# Nanobody design against a Pseudomonas DUF3077 domain-containing protein

Target sequence: MTDIAFLPEEAKQRWRDLTHAMAIMGLGHLARLYGQLEGYIMALLDFGRVTAPQGKQLLKAAADLFAQCRSEYLKHKQKPRRHIAGAVGERIEQSQRRSQRVC

Starting nanobody (VHH): QVQLVESGGGLVQPGGSLRLSCAASGFTISKYFMSWVRQAPGEGFEWVSSILSNGSTYDGDSAKGRFTTSRDDAKNTLYLQMSNLQPEDTGVYYCATVGSETISSLRISWGQGTQVTVSS

Co-folded model of the target and the binder:
């Protein structure tokens, strides 16, 4: 598992926003959101806010997430209605077990 | 532990309005990407709208012009104001957030959902 604790707090928030958006907003937004995330990571590298190994780790994680989300969305593509990654075809269980691994 | 409880659903006539609430506990909603999704009977989930940690909102095609997502940080509660409801809006509405903060292992958490039925 990869921990983002090394990121500045504002970068953690941006990472969470973009990765969560990739997982929920549908196939039509996925490439644009991935591009935003990749560009943000490259900016962190350019301005020395992360080390080269950290940046490489983040870029790989972003690319892996993109591939996973794209695969999930494509499994459930049928009609014009959008589907969220990891949630298509599955119901949330009752009580405190209401979570689902996505991507 | 993260908990999300949706409420405010009900039966309304076409053209009516509802306000949905999602009470969150175990985390601070203003730090996270929060979303509304819905599921019609026999169909998959559809993304409705989202609010980013900075307060900016994104709306899906079905929500544009009719639904407004907002939050009350003091109450740790997410809202969906729905207007001009149509039968196609019928379904179970869920609020969603992340249940895990690892880079490679995202978990989306949802509440129990609240039923919205639009019928004359």
């Amino acid at each position: 598992m990869t921990d983002i604790a090394f990121l500045p707090e504002e970068a953690k928030q941006r990472w969470r926003d973009l990765t969560h958006a990739m997982a929920i907003m549908g196939l039509g937004h996925l490439a644009r959101l991935y591009g935003q995330l990749e560009g943000y990571i490259m900016a962190l590298l350019d301005f020395g806010r992360v080390t080269a190994p950290q940046g490489k780790q983040l870029l790989k994680a972003a690319a892996d997430l993109f591939a996973q989300c794209r695969s999930e969305y494509l499994k459930h593509k049928q009609k014009p209605r959008r589907h969220i990654a990891g949630a298509v075809g599955e119901r949330i269980e009752q009580s405190q077990r209401r979570s689902q691994r996505v991507c | 532990q993260v908990q999300l409880v949706e409420s405010g659903g009900g039966l309304v006539q076409p053209g009516g309005s509802l306000r949905l609430s999602c009470a969150a506990s175990g985390f601070t909603i203003s730090k996270y990407f929060m979303s509304w999704v819905r599921q019609a009977p026999g169909e998959g989930f559809e993304w409705v709208s989202s609010i980013l940690s900075n307060g900016s909102t994104y709306d899906g095609d079905s929500a544009k012009g009719r639904f407004t997502t907002s939050r009350d940080d003091a109450k740790n509660t997410l809202y969906l104001q729905m207007s001009n409801l149509q039968p196609e809006d019928t379904g179970v509405y869920y609020c969603a957030t992340v249940g895990s903060e690892t880079i490679s292992s995202l978990r989306i958490s949802w509440g129990q959902g609240t039923q919205v039925t639009v019928s004359s």

The starting nanobody sits against a helical face of the target that includes Arg16, Asp17, His20, Ile24 and Met25. Its CDR3 also reaches both ends of the target chain, around Thr2 and Val102. Residues are numbered sequentially along each chain, without an antibody numbering scheme.

All structures and binding changes here are computed, not measured in the lab. Each variant mutates the template, meaning the best nanobody so far, and is compared with it.

## 1. p.Phe33Lys/p.Leu106Ser

This variant's predicted affinity is far lower than the template's, and no reliable binding pose emerges. In the template, CDR1 Phe33 covers target Asp17, His20, Ala21, Ile24 and Met25, while CDR3 Leu106 rests on target His20 and Leu65. Putting polar side chains on two largely hydrophobic patches probably costs too much packing.

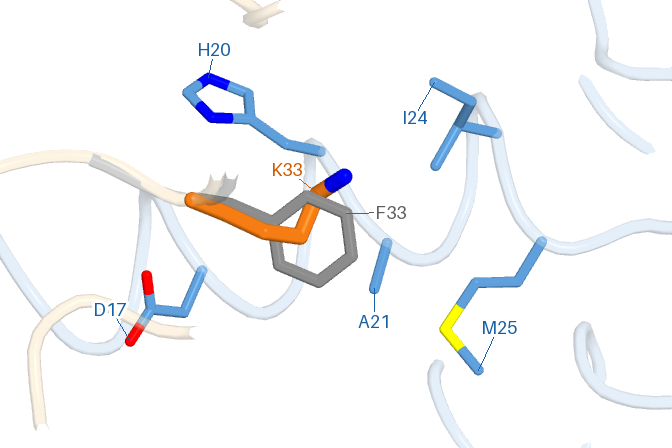
Binder p.Phe33Lys laid onto the template's pose near target His20, Ile24 and Met25, with the old side chain gray, the new one orange and target residues blue. Each close-up shows one of several predicted models, with close polar atoms joined by dashes; a bond that most other predictions lack is treated as absent in the text.

## 2. p.Tyr32Glu/p.Thr102Tyr

Under these mutations, the modelled interface becomes neither stronger nor weaker. CDR1 position 32 gives up its packing on target Arg16 and only grazes His20, while the larger Tyr102 in CDR3 reaches target Met1. The loss and gain may cancel, and the template stays.

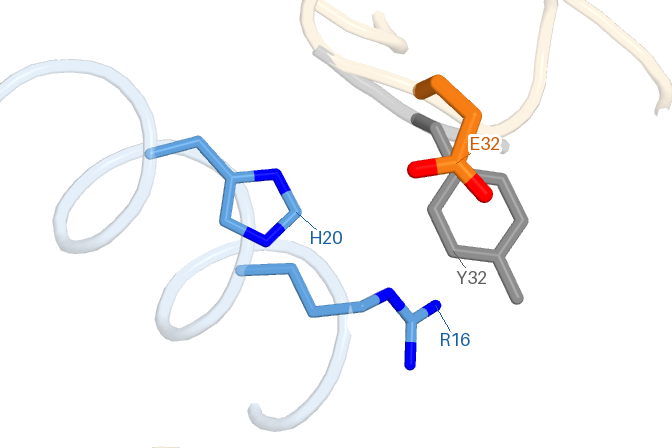
Binder p.Tyr32Glu with target Arg16 and His20.

## 3. p.Leu106His/p.Ile108Tyr

What this pair does is reduce predicted binding. In CDR3, His106 hydrogen-bonds to target Thr19 and Tyr108 to target His20. However, position 106 leaves target Leu65, and the backbone hydrogen bonds to target Val102 and Gln100 disappear. The new polar contacts apparently cannot make up for this.

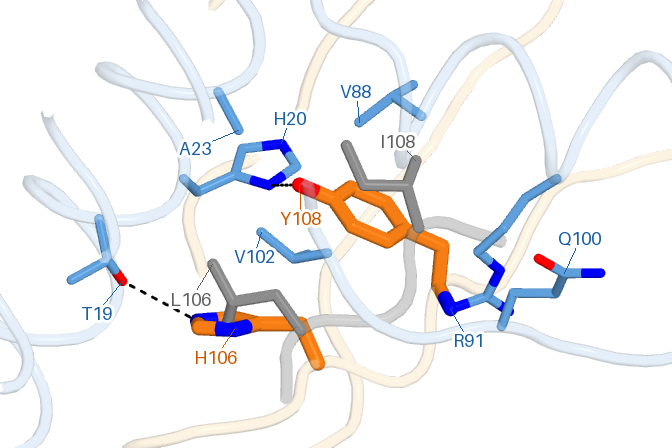
Binder p.Leu106His/p.Ile108Tyr with target residues including Thr19, His20, Gln100 and Val102.

## 4. p.Ser35Thr/p.Ser53Asp

For this variant, computed binding worsens sharply, leaving no dependable pose. In the template, CDR1 Ser35 just brushes target Ile24, and CDR2 Ser53 hydrogen-bonds to target Asp17. Aspartate at 53 would face a like charge, a plausible cause, though the extra methyl at 35 may also matter.

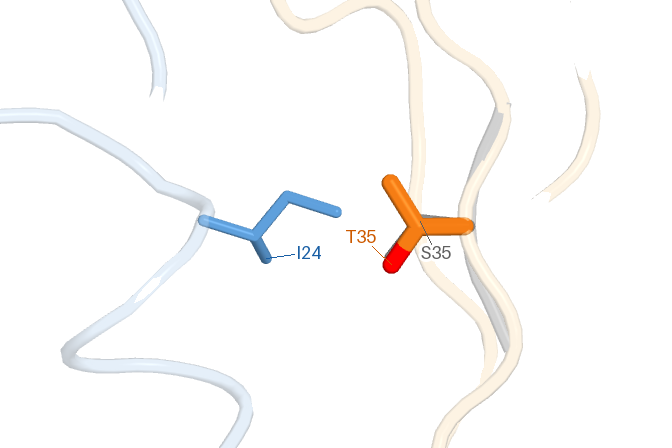
Binder p.Ser35Thr laid onto the template's pose beside target Ile24.

## 5. p.Ile103Leu/p.Leu106Lys/p.Ile108Leu

Affinity is predicted to be lower than the template's. Leu103 keeps target Thr2, Ile4 and Trp15 but loses Asp3 and Ala61. Lys106 no longer packs against target His20 or Leu65, and Leu108 loses the backbone bond to target Gln100. CDR3 seems to fit less closely at all three positions.

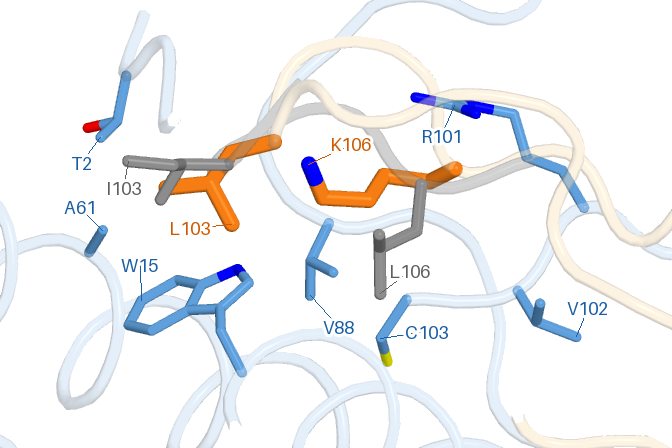
Binder p.Ile103Leu/p.Leu106Lys with target residues including Thr2, Trp15, Ala61 and Val102.

## 6. p.Ser53Thr/p.Ser105Gly

With these mutations, the interface is expected to weaken. Thr53 lies against target Gln13 without serine's hydrogen bond to Asp17, and glycine at CDR3 position 105 loses the bond to target Arg101. Either loss could contribute.

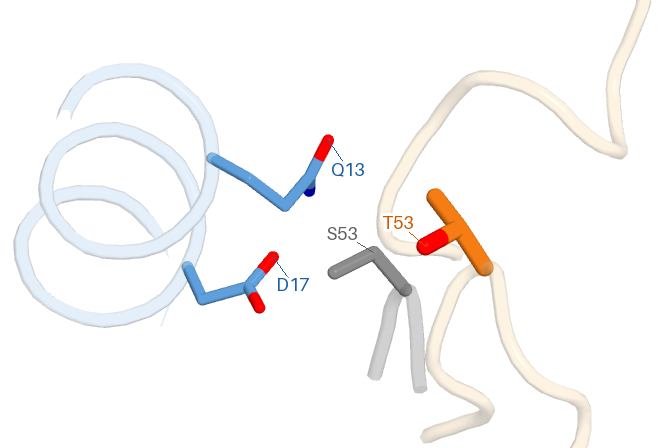
Binder p.Ser53Thr with target Gln13 and Asp17.

## 7. p.Ser53Leu/p.Ile103Arg

This pair greatly reduces predicted binding, and the nanobody cannot be placed with confidence. Leucine has no hydroxyl to offer target Asp17. Arginine puts a charge where Ile103 nestles among target Ile4, Trp15 and Ala61, a likely mismatch. The starting nanobody remains the template.

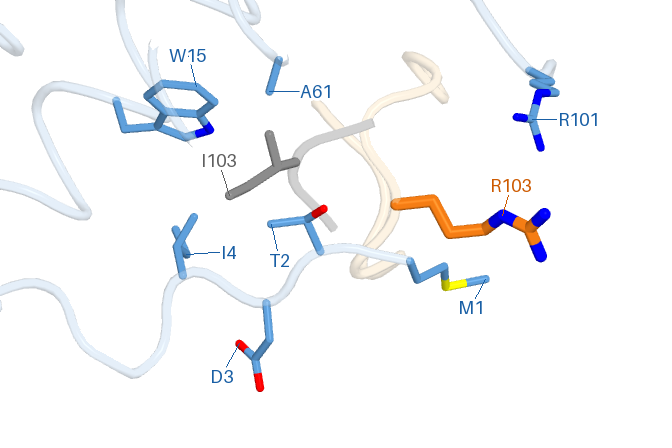
Binder p.Ile103Arg laid onto the template's pose near target Ile4, Trp15 and Ala61.

## 8. p.Tyr32Glu/p.Ser100Gly

Here, modelled binding improves. Glu32 again trades packing on target Arg16 for a glancing contact with His20. CDR3 Ser100 has no stable partner, whereas Gly100 makes a backbone hydrogen bond to target His20. Nearby, binder Glu101 gains a backbone bond to target Trp15, and Ile103 reaches target Leu65.

Glycine's flexibility may let the loop settle closer, although neither mutation is tested alone. Both enter the template.

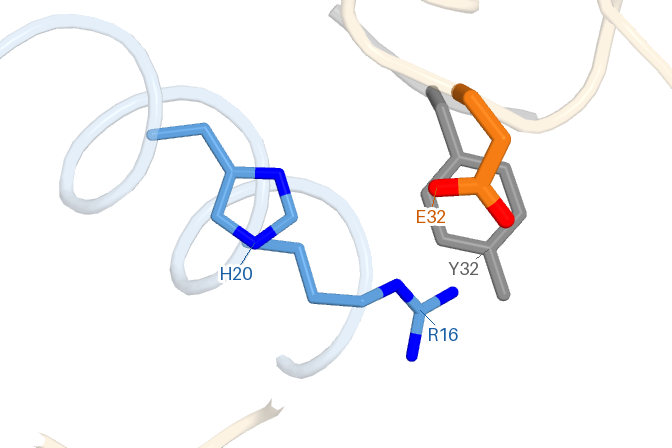
Binder p.Tyr32Glu with target Arg16 and His20.

## 9. p.Val98Leu/p.Leu106Thr

Compared with the new template, this variant has much lower predicted affinity. CDR3 Leu98 still touches target His20, but the pose shifts and the backbone bonds to His20 from binder positions 98 and 100 are lost. The shorter Thr106 falls away from target Leu65. Extra bulk at one position and too little at the other may unseat the loop.

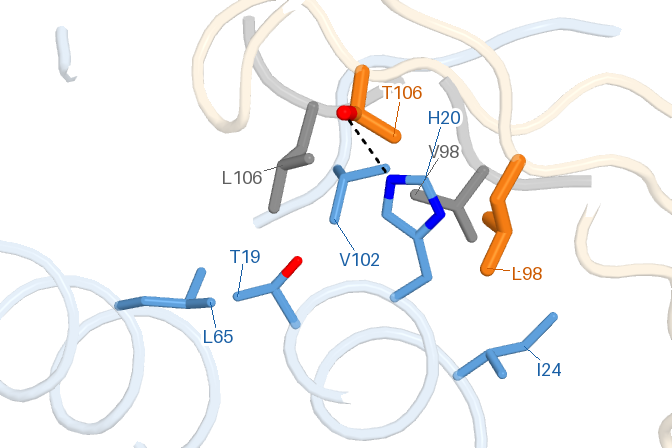
Binder p.Val98Leu/p.Leu106Thr with target residues including His20, Leu65 and Val102.

## 10. p.Leu106Ile/p.Ser109Gly

Under this pair, the computed interface becomes weaker. Ile106 keeps target Leu65 and Val102 and adds His20, but lacks the backbone bond to Val102. CDR3 position 109 is marginal before and after. Isoleucine's branching or glycine's looseness could be responsible, and the contacts do not settle which.

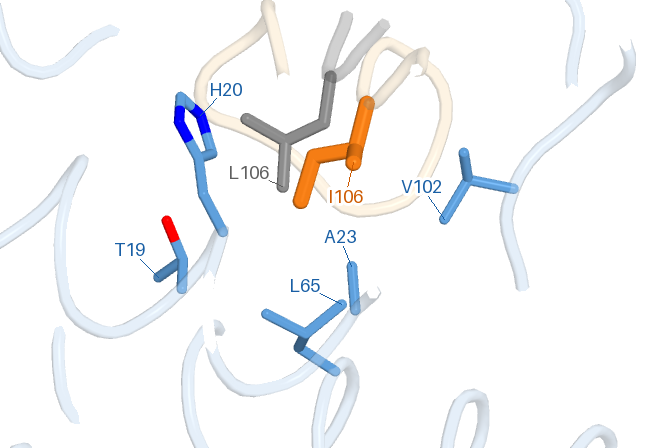
Binder p.Leu106Ile with target residues including His20, Leu65 and Val102.

## 11. p.Leu52Glu/p.Ser53Thr

What these CDR2 mutations do is boost predicted binding. Like leucine, Glu52 packs against target Asp17, and it adds a salt bridge to Arg14 despite the like charge nearby. Thr53 drops serine's hydrogen bond to target Gln13 but keeps the one to Asp17 and packs on both.

In variant 6, threonine lacks that Asp17 bond, so its fit seems to depend on its surroundings. Both mutations are carried forward.

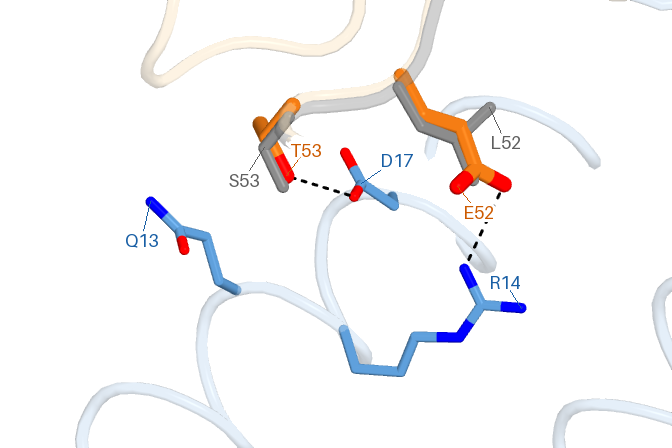
Binder p.Leu52Glu/p.Ser53Thr with target Gln13, Arg14 and Asp17.

## 12. p.Thr102Tyr/p.Ser109Thr

In this variant, predicted binding worsens. Both positions go from light contact to real packing, Tyr102 on target Met1, Thr2 and Asp3, and Thr109 on target Arg97. Framework Trp110 loses target Ile84, but the contacts give no clear explanation for the decline. The template is unchanged.

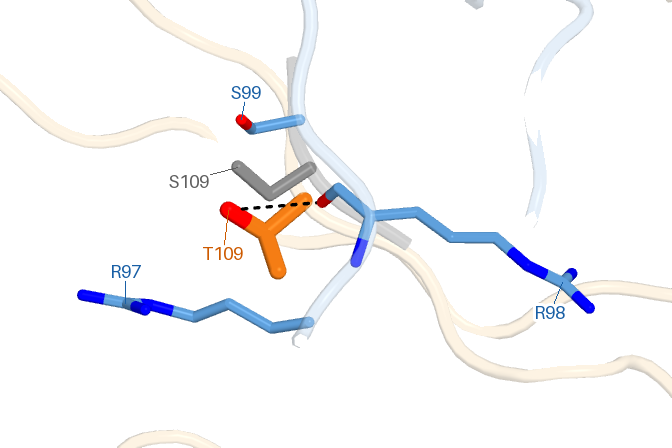
Binder p.Ser109Thr with target Arg97, Arg98 and Ser99.

## 13. p.Phe33Pro/p.Val98Pro/p.Ser109Thr

This variant's expected affinity is higher than the template's. The pose shifts: Pro33 leaves target Ala21 and Ile24 and sits on Arg16, Asp17 and His20. Pro98 keeps its packing on target His20 but loses Ile24 and the backbone bond, while Thr109 only skims target Arg98.

Binder Glu32 now forms a salt bridge with target Arg16, Ser35 hydrogen-bonds to target His20, and Thr53 adds a backbone bond to target Asp17. The compact, rigid prolines may allow this polar fit, which appears to outweigh lost framework packing on target Ile84. All three mutations join the template.

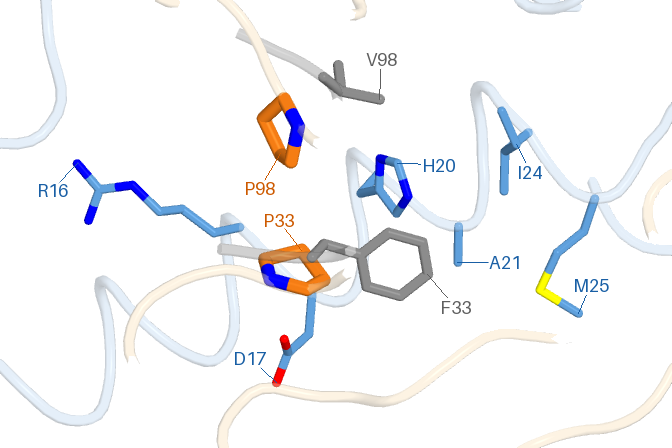
Binder p.Phe33Pro/p.Val98Pro with target residues including Arg16, Asp17, His20 and Ile24.

## 14. p.Glu52Asn/p.Thr102Ser

With these mutations, the modelled interface stays about as strong. Asn52 removes both the salt bridge to target Arg14 and the like-charge contact with Asp17. The pose shifts, Ser102 leaves target Met1, and binder positions 98, 101 and 102 make backbone bonds to target Arg16. These changes may balance, and the template stays.

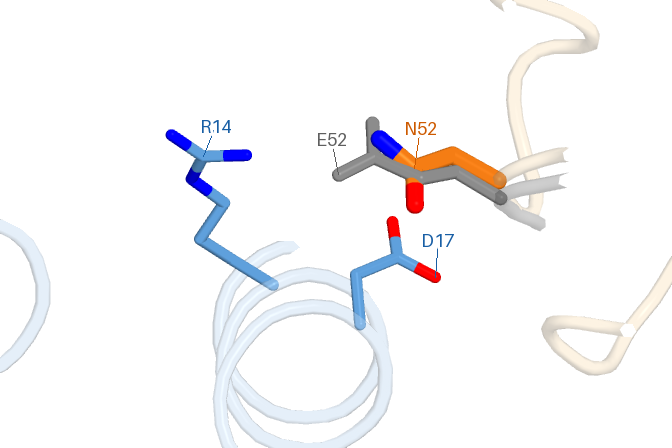
Binder p.Glu52Asn with target Arg14 and Asp17.

## 15. p.Ser104Phe/p.Arg107Ile

This CDR3 pair leaves predicted binding much as it is. Ser104 barely reaches target Gln68, whereas Phe104 packs on Met1. Ile107 loses arginine's contact with target Ser99. The pose shifts and binder Ser105 lets go of target Arg101, as it also does in variant 14, so that bond looks dispensable. Neither mutation is kept.

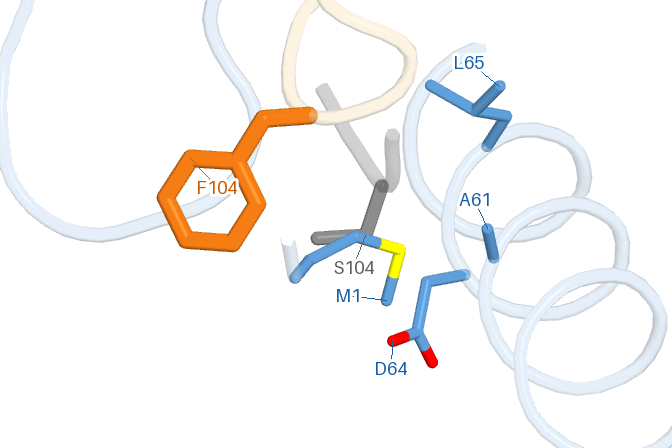
Binder p.Ser104Phe with target Met1, Ala61, Asp64 and Leu65.

## 16. p.Thr53Ile/p.Ala96Ser

For this pair, computed binding worsens greatly. Ile53 keeps the packing on target Gln13 and Asp17 and the backbone bond, but has no hydroxyl to bond with Asp17. CDR3 Ser96, like alanine, only grazes target His20 and Ile24, and the pose shifts. The missing hydroxyl is the likelier cause, though it is not isolated.

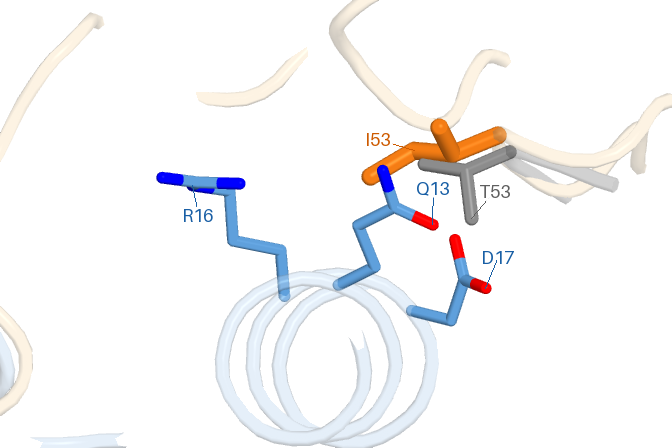
Binder p.Thr53Ile with target Gln13, Arg16 and Asp17.

## The final nanobody

The best design is variant 13, with a confidently modelled interface and far stronger predicted binding than the starting nanobody. It carries p.Tyr32Glu/p.Phe33Pro/p.Leu52Glu/p.Ser53Thr/p.Val98Pro/p.Ser100Gly/p.Ser109Thr.

Final sequence: QVQLVESGGGLVQPGGSLRLSCAASGFTISKEPMSWVRQAPGEGFEWVSSIETNGSTYDGDSAKGRFTTSRDDAKNTLYLQMSNLQPEDTGVYYCATPGGETISSLRITWGQGTQVTVSS

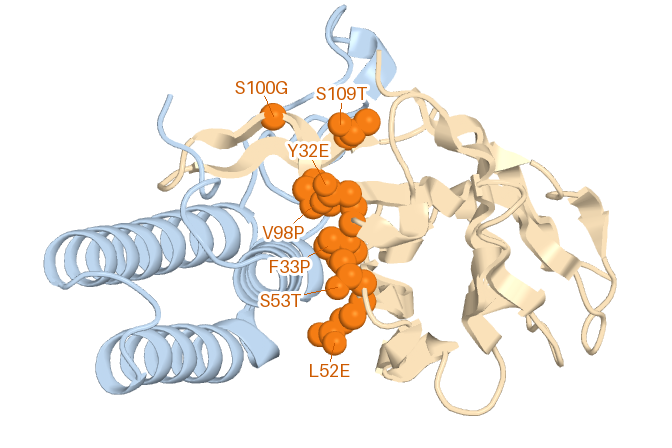
The final complex, with the target pale blue, the binder pale orange and side chains that differ from the start as orange spheres.

## What the target wants

Every variant combines mutations, so preferences at single positions are inferences. Along the target helix, the predictions favor a small hydroxyl side chain at binder position 53 for Asp17, and Ser35 and prolines at 33 and 98 around His20, together with glycine at 100. Glutamates at binder positions 32 and 52 complement target Arg16 and Arg14, though the second appears replaceable.

The predictions also favor keeping the hydrophobic anchors. Binder Ile103 meets target Ile4, Trp15 and Ala61, Leu106 meets target Ala23 and Leu65, and Ile108 meets target Val102. Framework Val37, Trp47 and Trp110 cover target Ile24.

They disfavor acidic or purely hydrophobic side chains at binder position 53 and positive charge at 33 or 103. Every variant that replaces Leu106, even with isoleucine, has weaker predicted binding, and no variant that adds aromatic bulk near target Met1 shows a predicted gain.